Mutational analysis of a minibinder against PhnH

Target, the bacterial phosphonate C-P lyase system protein PhnH: MRAGLEDPVRDSQRIFRGVLEAMSRPGRIVSVAEAGAGLGPIHAAARAVCLALVDLETPLWLDEAARTPEVVELLRFHCGCPIVGEPGRACFALVADPARMPDLDAFDAGTAEYPDRSATVIVQASGLAEGAGRRLTGPGIAEATWLAAEGLPPRFWDRVRGNRARFPRGIDLLLTSGPRLAALPRSTRVEG

Starting minibinder, 64 residues: MSKLEKLEERVESIIKKSPEVMKELLKNNIEIIKNVKDPFLQDYLIGMANDKLDRKVEEVIEKQ

The two are predicted to dock like this:
């Protein structure tokens, strides 16, 4: 049995702050975990986000690559969350292998009345860098910022644009690479 | 009362019962949310913060 957070109260608030920072400034890369703190197929940042934010009231969907015995055991023991078989039933989703990820419209986009009841989808990238890649604009970005994310499927960014087109409905994305993450809230525009 | 004001009140109540280092962490989270200019993103983050507090208030109190 793998250990959870070292100091659950303090660590979970620090991780949540990192998520808030990333969501408030889309495209900014923040560190939320120690390097090497991953578990099997999941990144240290993805593990940290789940341990801090997922609980018995937040159903979690795992892609096939993430659904190993050790990952499931960690999540059931420390998060106690329902692990659901369909992406549309999840509050949180973990995509360990983005090459095989569902379309973003498979996840719960909420409703116009309750847009905050949508899914948060964690997508594991093979690399993240600021200052290169796709040009991002929108709330939390002064003029523009650039984010490169490696290892994503060919039409990933088209899907992000499609998600934005549903605003104020949509899902929110957390892209991870090792201990780091960047956010793409539903309100963020991807250009080019 | 606005959603942000309700969250701030809730955090202040928790802070009174929290260790000093936790007070700083909770205040920093609120400051990030307060500085978000987009009202839809701010509402989303307030919702995340309230959900986090629902779970964490119980855990913090039990550990004290």

The site centres on a target helix that carries the polar residues R10, S12, Q13 and R17 alongside the hydrophobic F16, L20 and M23. It also includes the target segment from L51 to T58, with the acidic D55 and E57, and a proline-rich region containing P115, P139, P168 and P185.

All structures and binding outcomes here are computed, and none comes from an experiment. Each step is compared with the parent, the best design up to that point. The first parent is the starting design, which cannot be placed reliably on the target.

Step 1. V21E/I33R/F40D is predicted to be harmful. Each mutation puts a charge in place of a hydrophobic side chain, which could cost packing within the binder or against PhnH. Neither design has a reliable binding mode, so contacts cannot explain the result, and the parent stays.

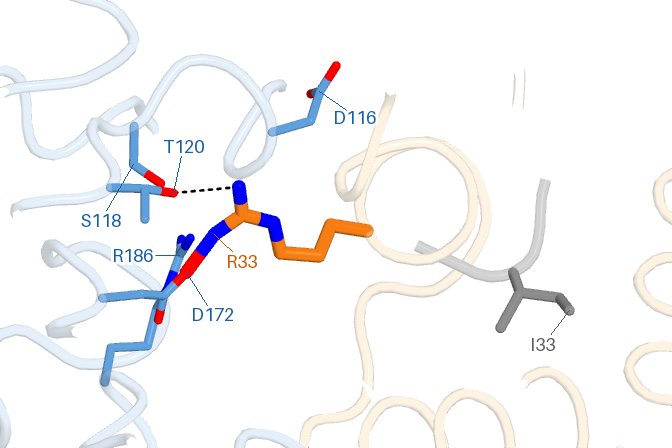
I33R near target D116, D172 and R186, with the old binder laid onto the new pose, the old side chain gray, the new one orange and target residues blue. These views use one predicted model apiece and draw its polar contacts as dashes; the text goes by what most predictions agree on, which may be fewer bonds.

Step 2. With L25Q/D38M/K56Q, computed binding goes down. The mutations fall in helix 2, the following loop and helix 3, respectively. The binder's placement remains uncertain, and their effects cannot be separated. None is kept.

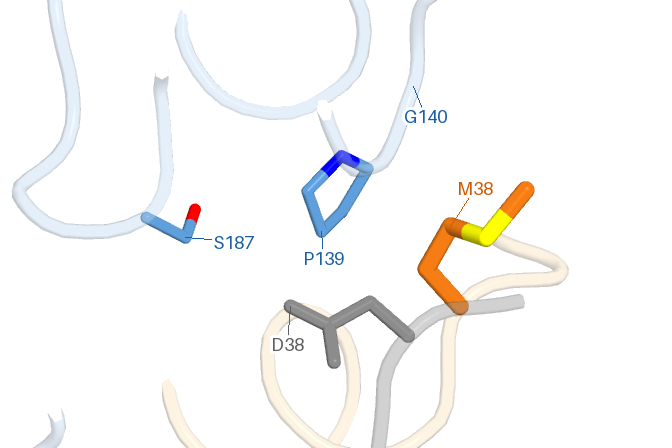
D38M with target P139, G140 and S187.

Step 3. L25D is expected to give a much stronger binder and is carried forward. The design now adopts a defined pose, in which D25 of helix 2 lies against target Q13 and forms a salt bridge with target R17. A carboxylate probably suits this polar, positively charged patch far better than leucine does.

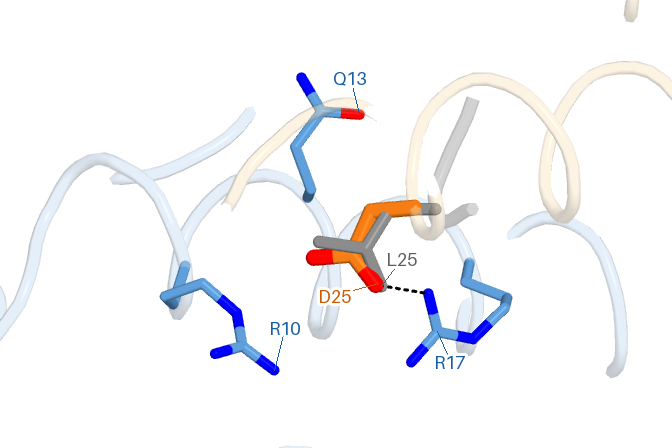
L25D with target R10, Q13 and R17.

Step 4. D38N is predicted to be very harmful and is dropped. In the parent, loop residue D38 rests on target P139, whereas the variant can no longer be placed with confidence. Asparagine is about the same size but neutral, which suggests that the charge matters, although the proline contact does not show why.

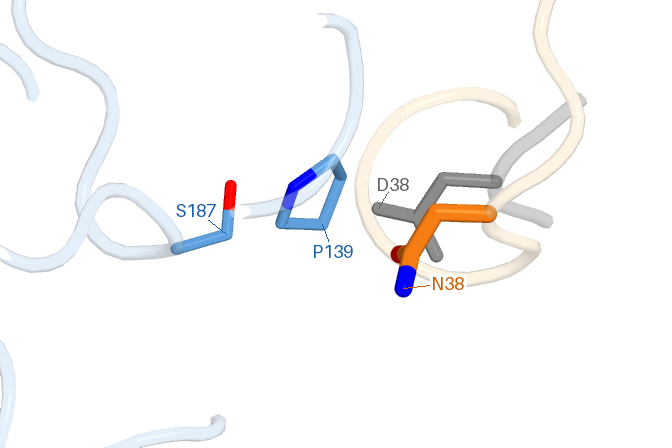
D38N with target P139 and S187.

Step 5. D25Q is expected to hurt, so aspartate stays. Glutamine still lies against target Q13 and adds a hydrogen bond to the backbone of target R10, but the salt bridge to R17 is gone. The neutral amide appears to be an incomplete substitute for the charge pair.

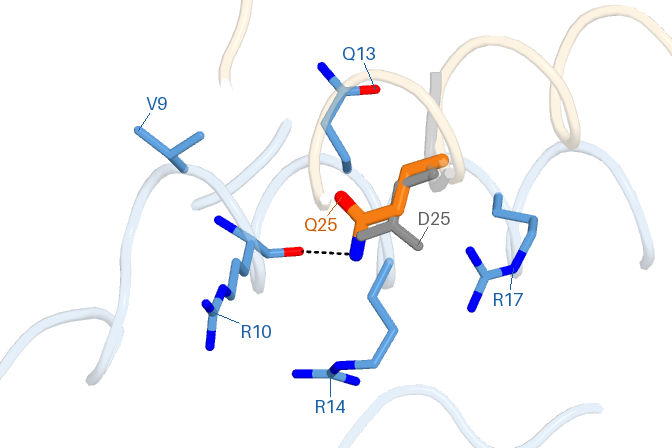
D25Q with target R10, Q13 and R17.

Step 6. L26Y lowers computed binding and is not retained. In helix 2, leucine only grazes target Q13, while tyrosine packs against it, as binder M22 now does too. These added contacts do not account for the decline, and they show that more contact need not improve a prediction.

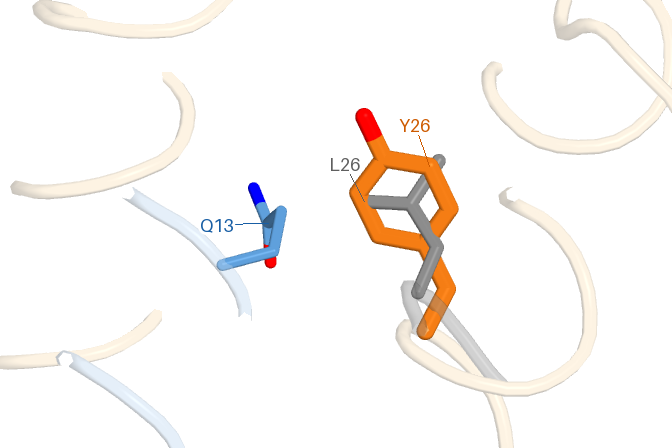
L26Y with target Q13.

Step 7. V21D/L41I/A49W is expected to make a weaker binder, and the parent stands. Loop position 21 trades packing against target R10 for a salt bridge with it. In helix 3, I41 keeps leucine's contacts with target M23 and P185, and W49 meets target F16 as alanine did. Binder M22, I33 and M48 gain contacts, but D25 no longer packs against target Q13, and binder K52 loses its hold on target S12. The bulky tryptophan may shift the interface, though no mutation is isolated here.

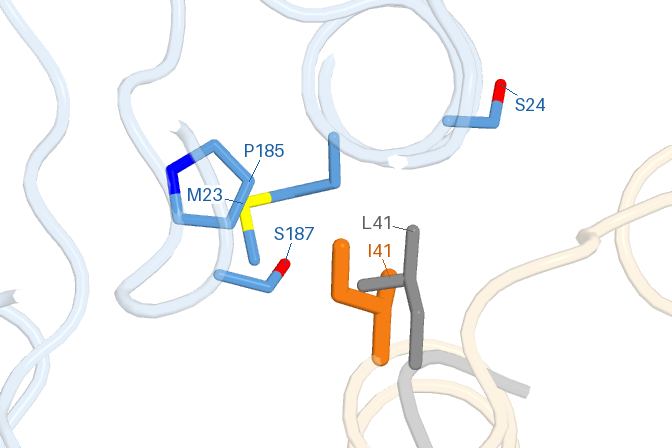
L41I with target M23, S24 and P185.

Step 8. K52L is predicted to be harmless but no real help, so it is not adopted. Lysine at this helix 3 position hydrogen-bonds to target S12 and lies against S12 and F16. Leucine gives up the hydrogen bond, keeps the packing and also reaches target Q13. Elsewhere, binder N29 and R55 gain hydrogen bonds to the target backbone, while Y44 leaves target M23. The even result suggests that position 52 does not need a charge.

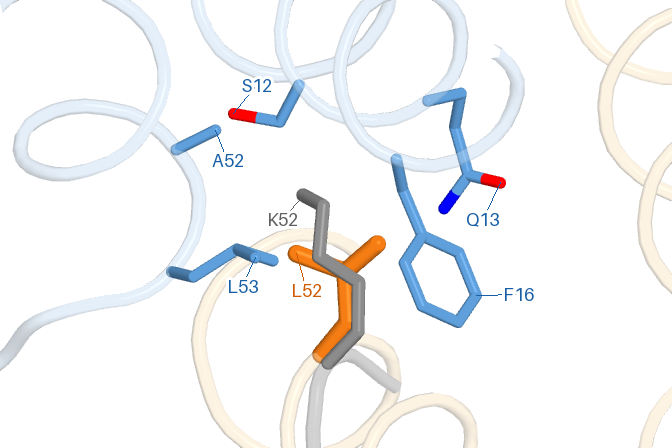
K52L with target S12, Q13 and F16.

Step 9. Computed binding falls with K56A, and lysine is kept. From helix 3, K56 donates a hydrogen bond to the backbone of target L51, whereas alanine merely brushes target Q13. Binder N29 also loses its packing against target R17. New hydrogen bonds from binder R55 to the backbone of target A52 and V54 apparently do not compensate for losing the long side chain.

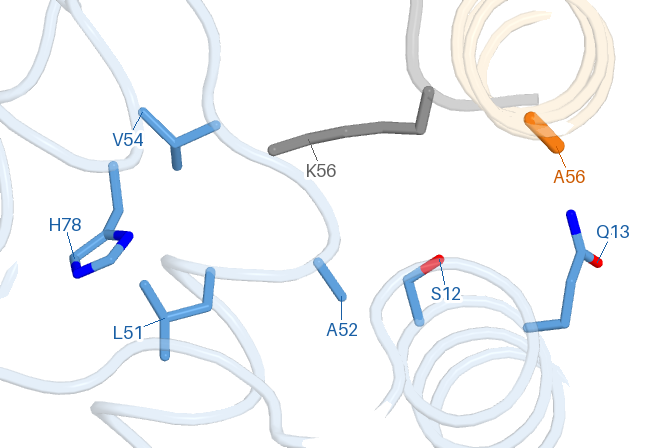
K56A with target Q13, L51, A52 and V54.

Step 10. R55L is expected to hurt badly and is discarded. R55, in helix 3, lies against target D55 and E57 and forms a salt bridge with D55. With leucine there, the binder has no dependable placement. This acidic loop probably needs a positive partner, which a hydrocarbon side chain cannot supply.

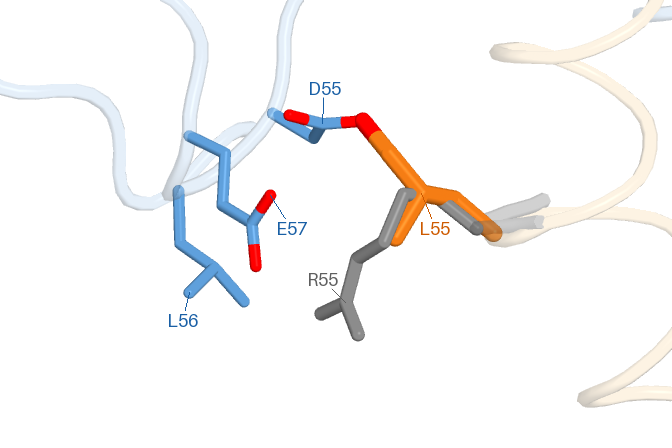
R55L with target D55, L56 and E57.

Step 11. K52F raises computed binding sharply and joins the parent. Phenylalanine forgoes lysine's hydrogen bond to target S12, keeps the packing against S12 and F16, and extends it to Q13 and L53. Binder Y44 gains a hydrogen bond to target D172, and K56 meets target A52, while binder N29 loses a hydrogen bond to Q13 and L41 leaves target M23. Since leucine at position 52 changes little, the gain likely reflects the size and flat shape of the ring more than hydrophobicity alone.

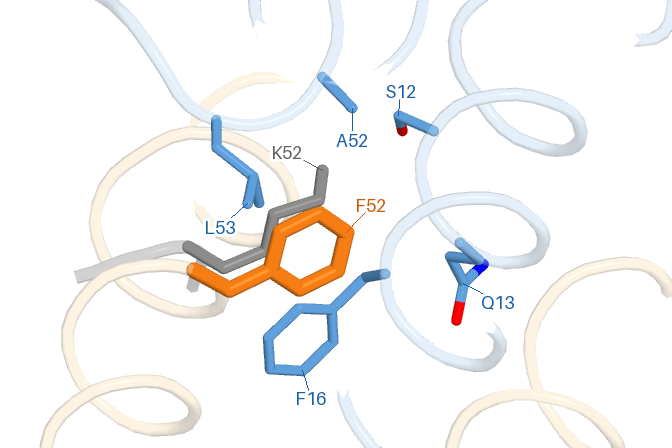
K52F with target S12, Q13, F16 and L53.

Step 12. N28W leaves computed binding about level, and the parent is unchanged. Asparagine in helix 2 hardly reaches target R17. Tryptophan lies against it, and binder M48 gains contact with target M23. The much larger side chain brings no clear benefit, which suggests that position 28 is peripheral.

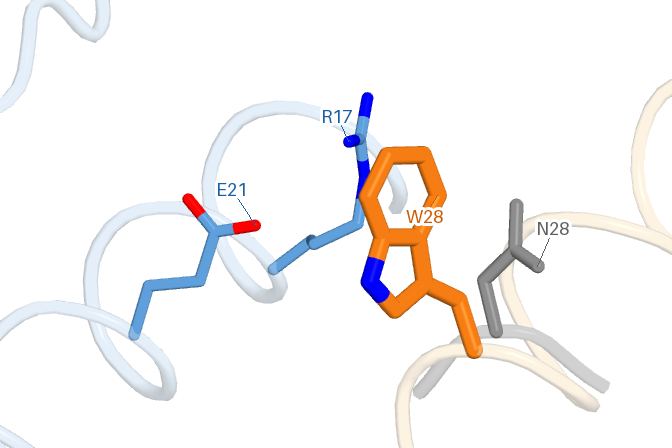
N28W with target R17 and E21.

Step 13. M22S is predicted to be very helpful and is kept. Methionine in this loop contacts target V9, whereas serine sits against target Q13 and hydrogen-bonds to it through its own backbone. The backbone of binder E20 now bonds to target R10, and D25 packs against target R14 and R17. Binder I32 loses contact with R17, and K56 loses its bond to target L51. The smaller side chain may let the loop settle closer to the target helix.

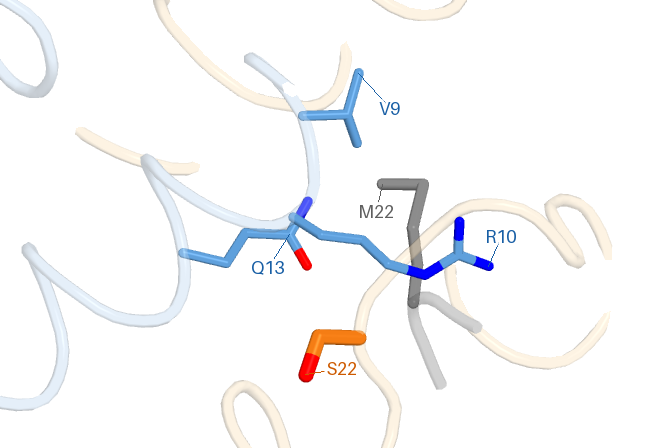
M22S with target V9, R10 and Q13.

Step 14. N29M is expected neither to help nor to hurt, and it is not carried forward. Both side chains reach from helix 2 to target F16 and L20. Binder I32 regains packing against target R17 as D25 loses it. A flexible hydrophobic side chain seems to offer no advantage over asparagine here.

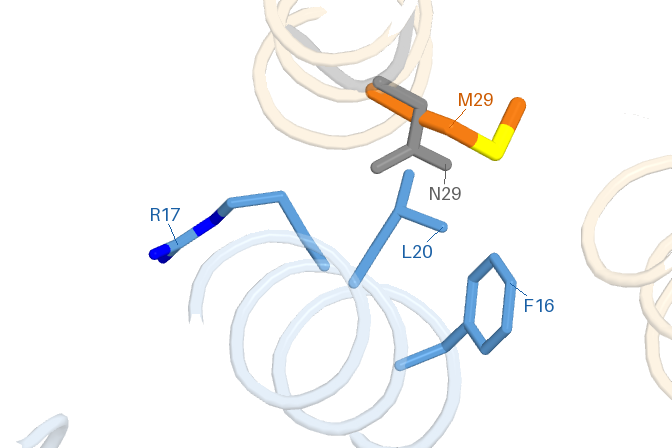
N29M with target F16, R17 and L20.

Step 15. With N28G/N29F/Y44L, computed binding goes up, and all three mutations are kept. G28 gives up most of the contact that N28 has with target R17 in this parent. F29 retains target F16 and L20 and adds Q13 and R17. In helix 3, L44 touches target P115 and D116, losing tyrosine's contact with M23 and its hydrogen bonds to D172 and R186. Binder E24 gains a salt bridge with target R17, and binder L41 and R55 gain packing, while S22 and I33 lose some. Broader coverage by F29 is a plausible contributor, but no single mutation can be credited.

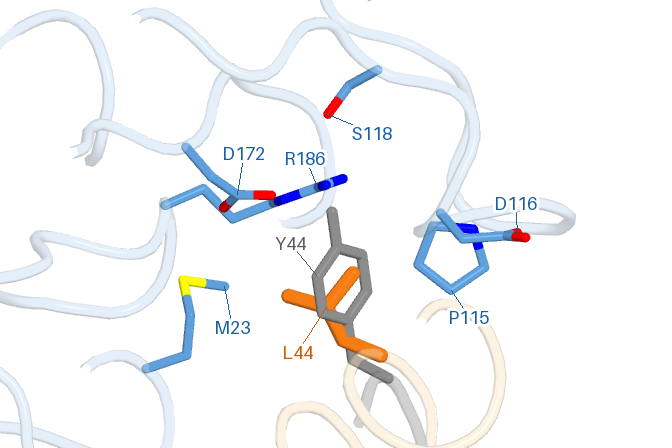
Y44L with target P115, D116, D172 and R186.

The best design overall is the product of step 15. It carries M22S/L25D/N28G/N29F/Y44L/K52F, has a confidently modelled interface and is expected to be a much stronger binder than the start.

Final sequence: MSKLEKLEERVESIIKKSPEVSKEDLKGFIEIIKNVKDPFLQDLLIGMANDFLDRKVEEVIEKQ

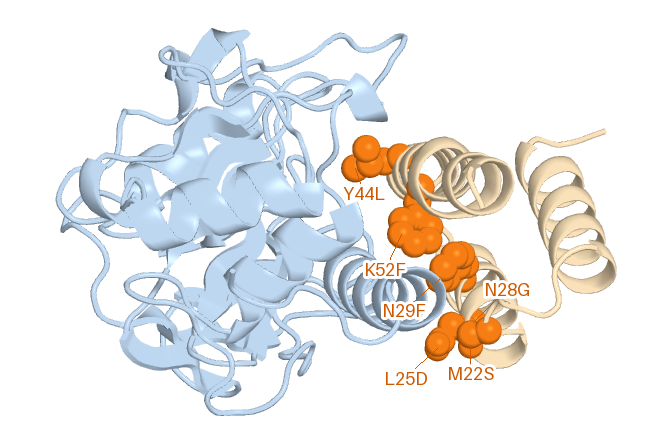
The final complex, with the target pale blue, the binder pale orange and the side chains that differ from the start as orange spheres.

The predictions favor a binder that pairs charges on either side of a hydrophobic centre. Binder position 25 does best with aspartate facing target R17, and position 55 with arginine facing target D55. Between them, position 52 favors an aromatic ring against target F16 and L53. Binder F29, L45, M48 and A49 cover the target's F16, L20 and M23 surface, and binder F40, L41 and L44 meet the proline-rich region, although their individual contributions are not established.

The predictions also favor a small residue such as serine at binder position 22, where the loop backbone bonds to target R10 and Q13, along with aspartate at 38 and lysine at 56. Extra bulk at 28 offers little. The changes to avoid are tyrosine at 26 and removal of the charge at 25, 38, 55 or 56, even by a swap as conservative as aspartate to asparagine at 38.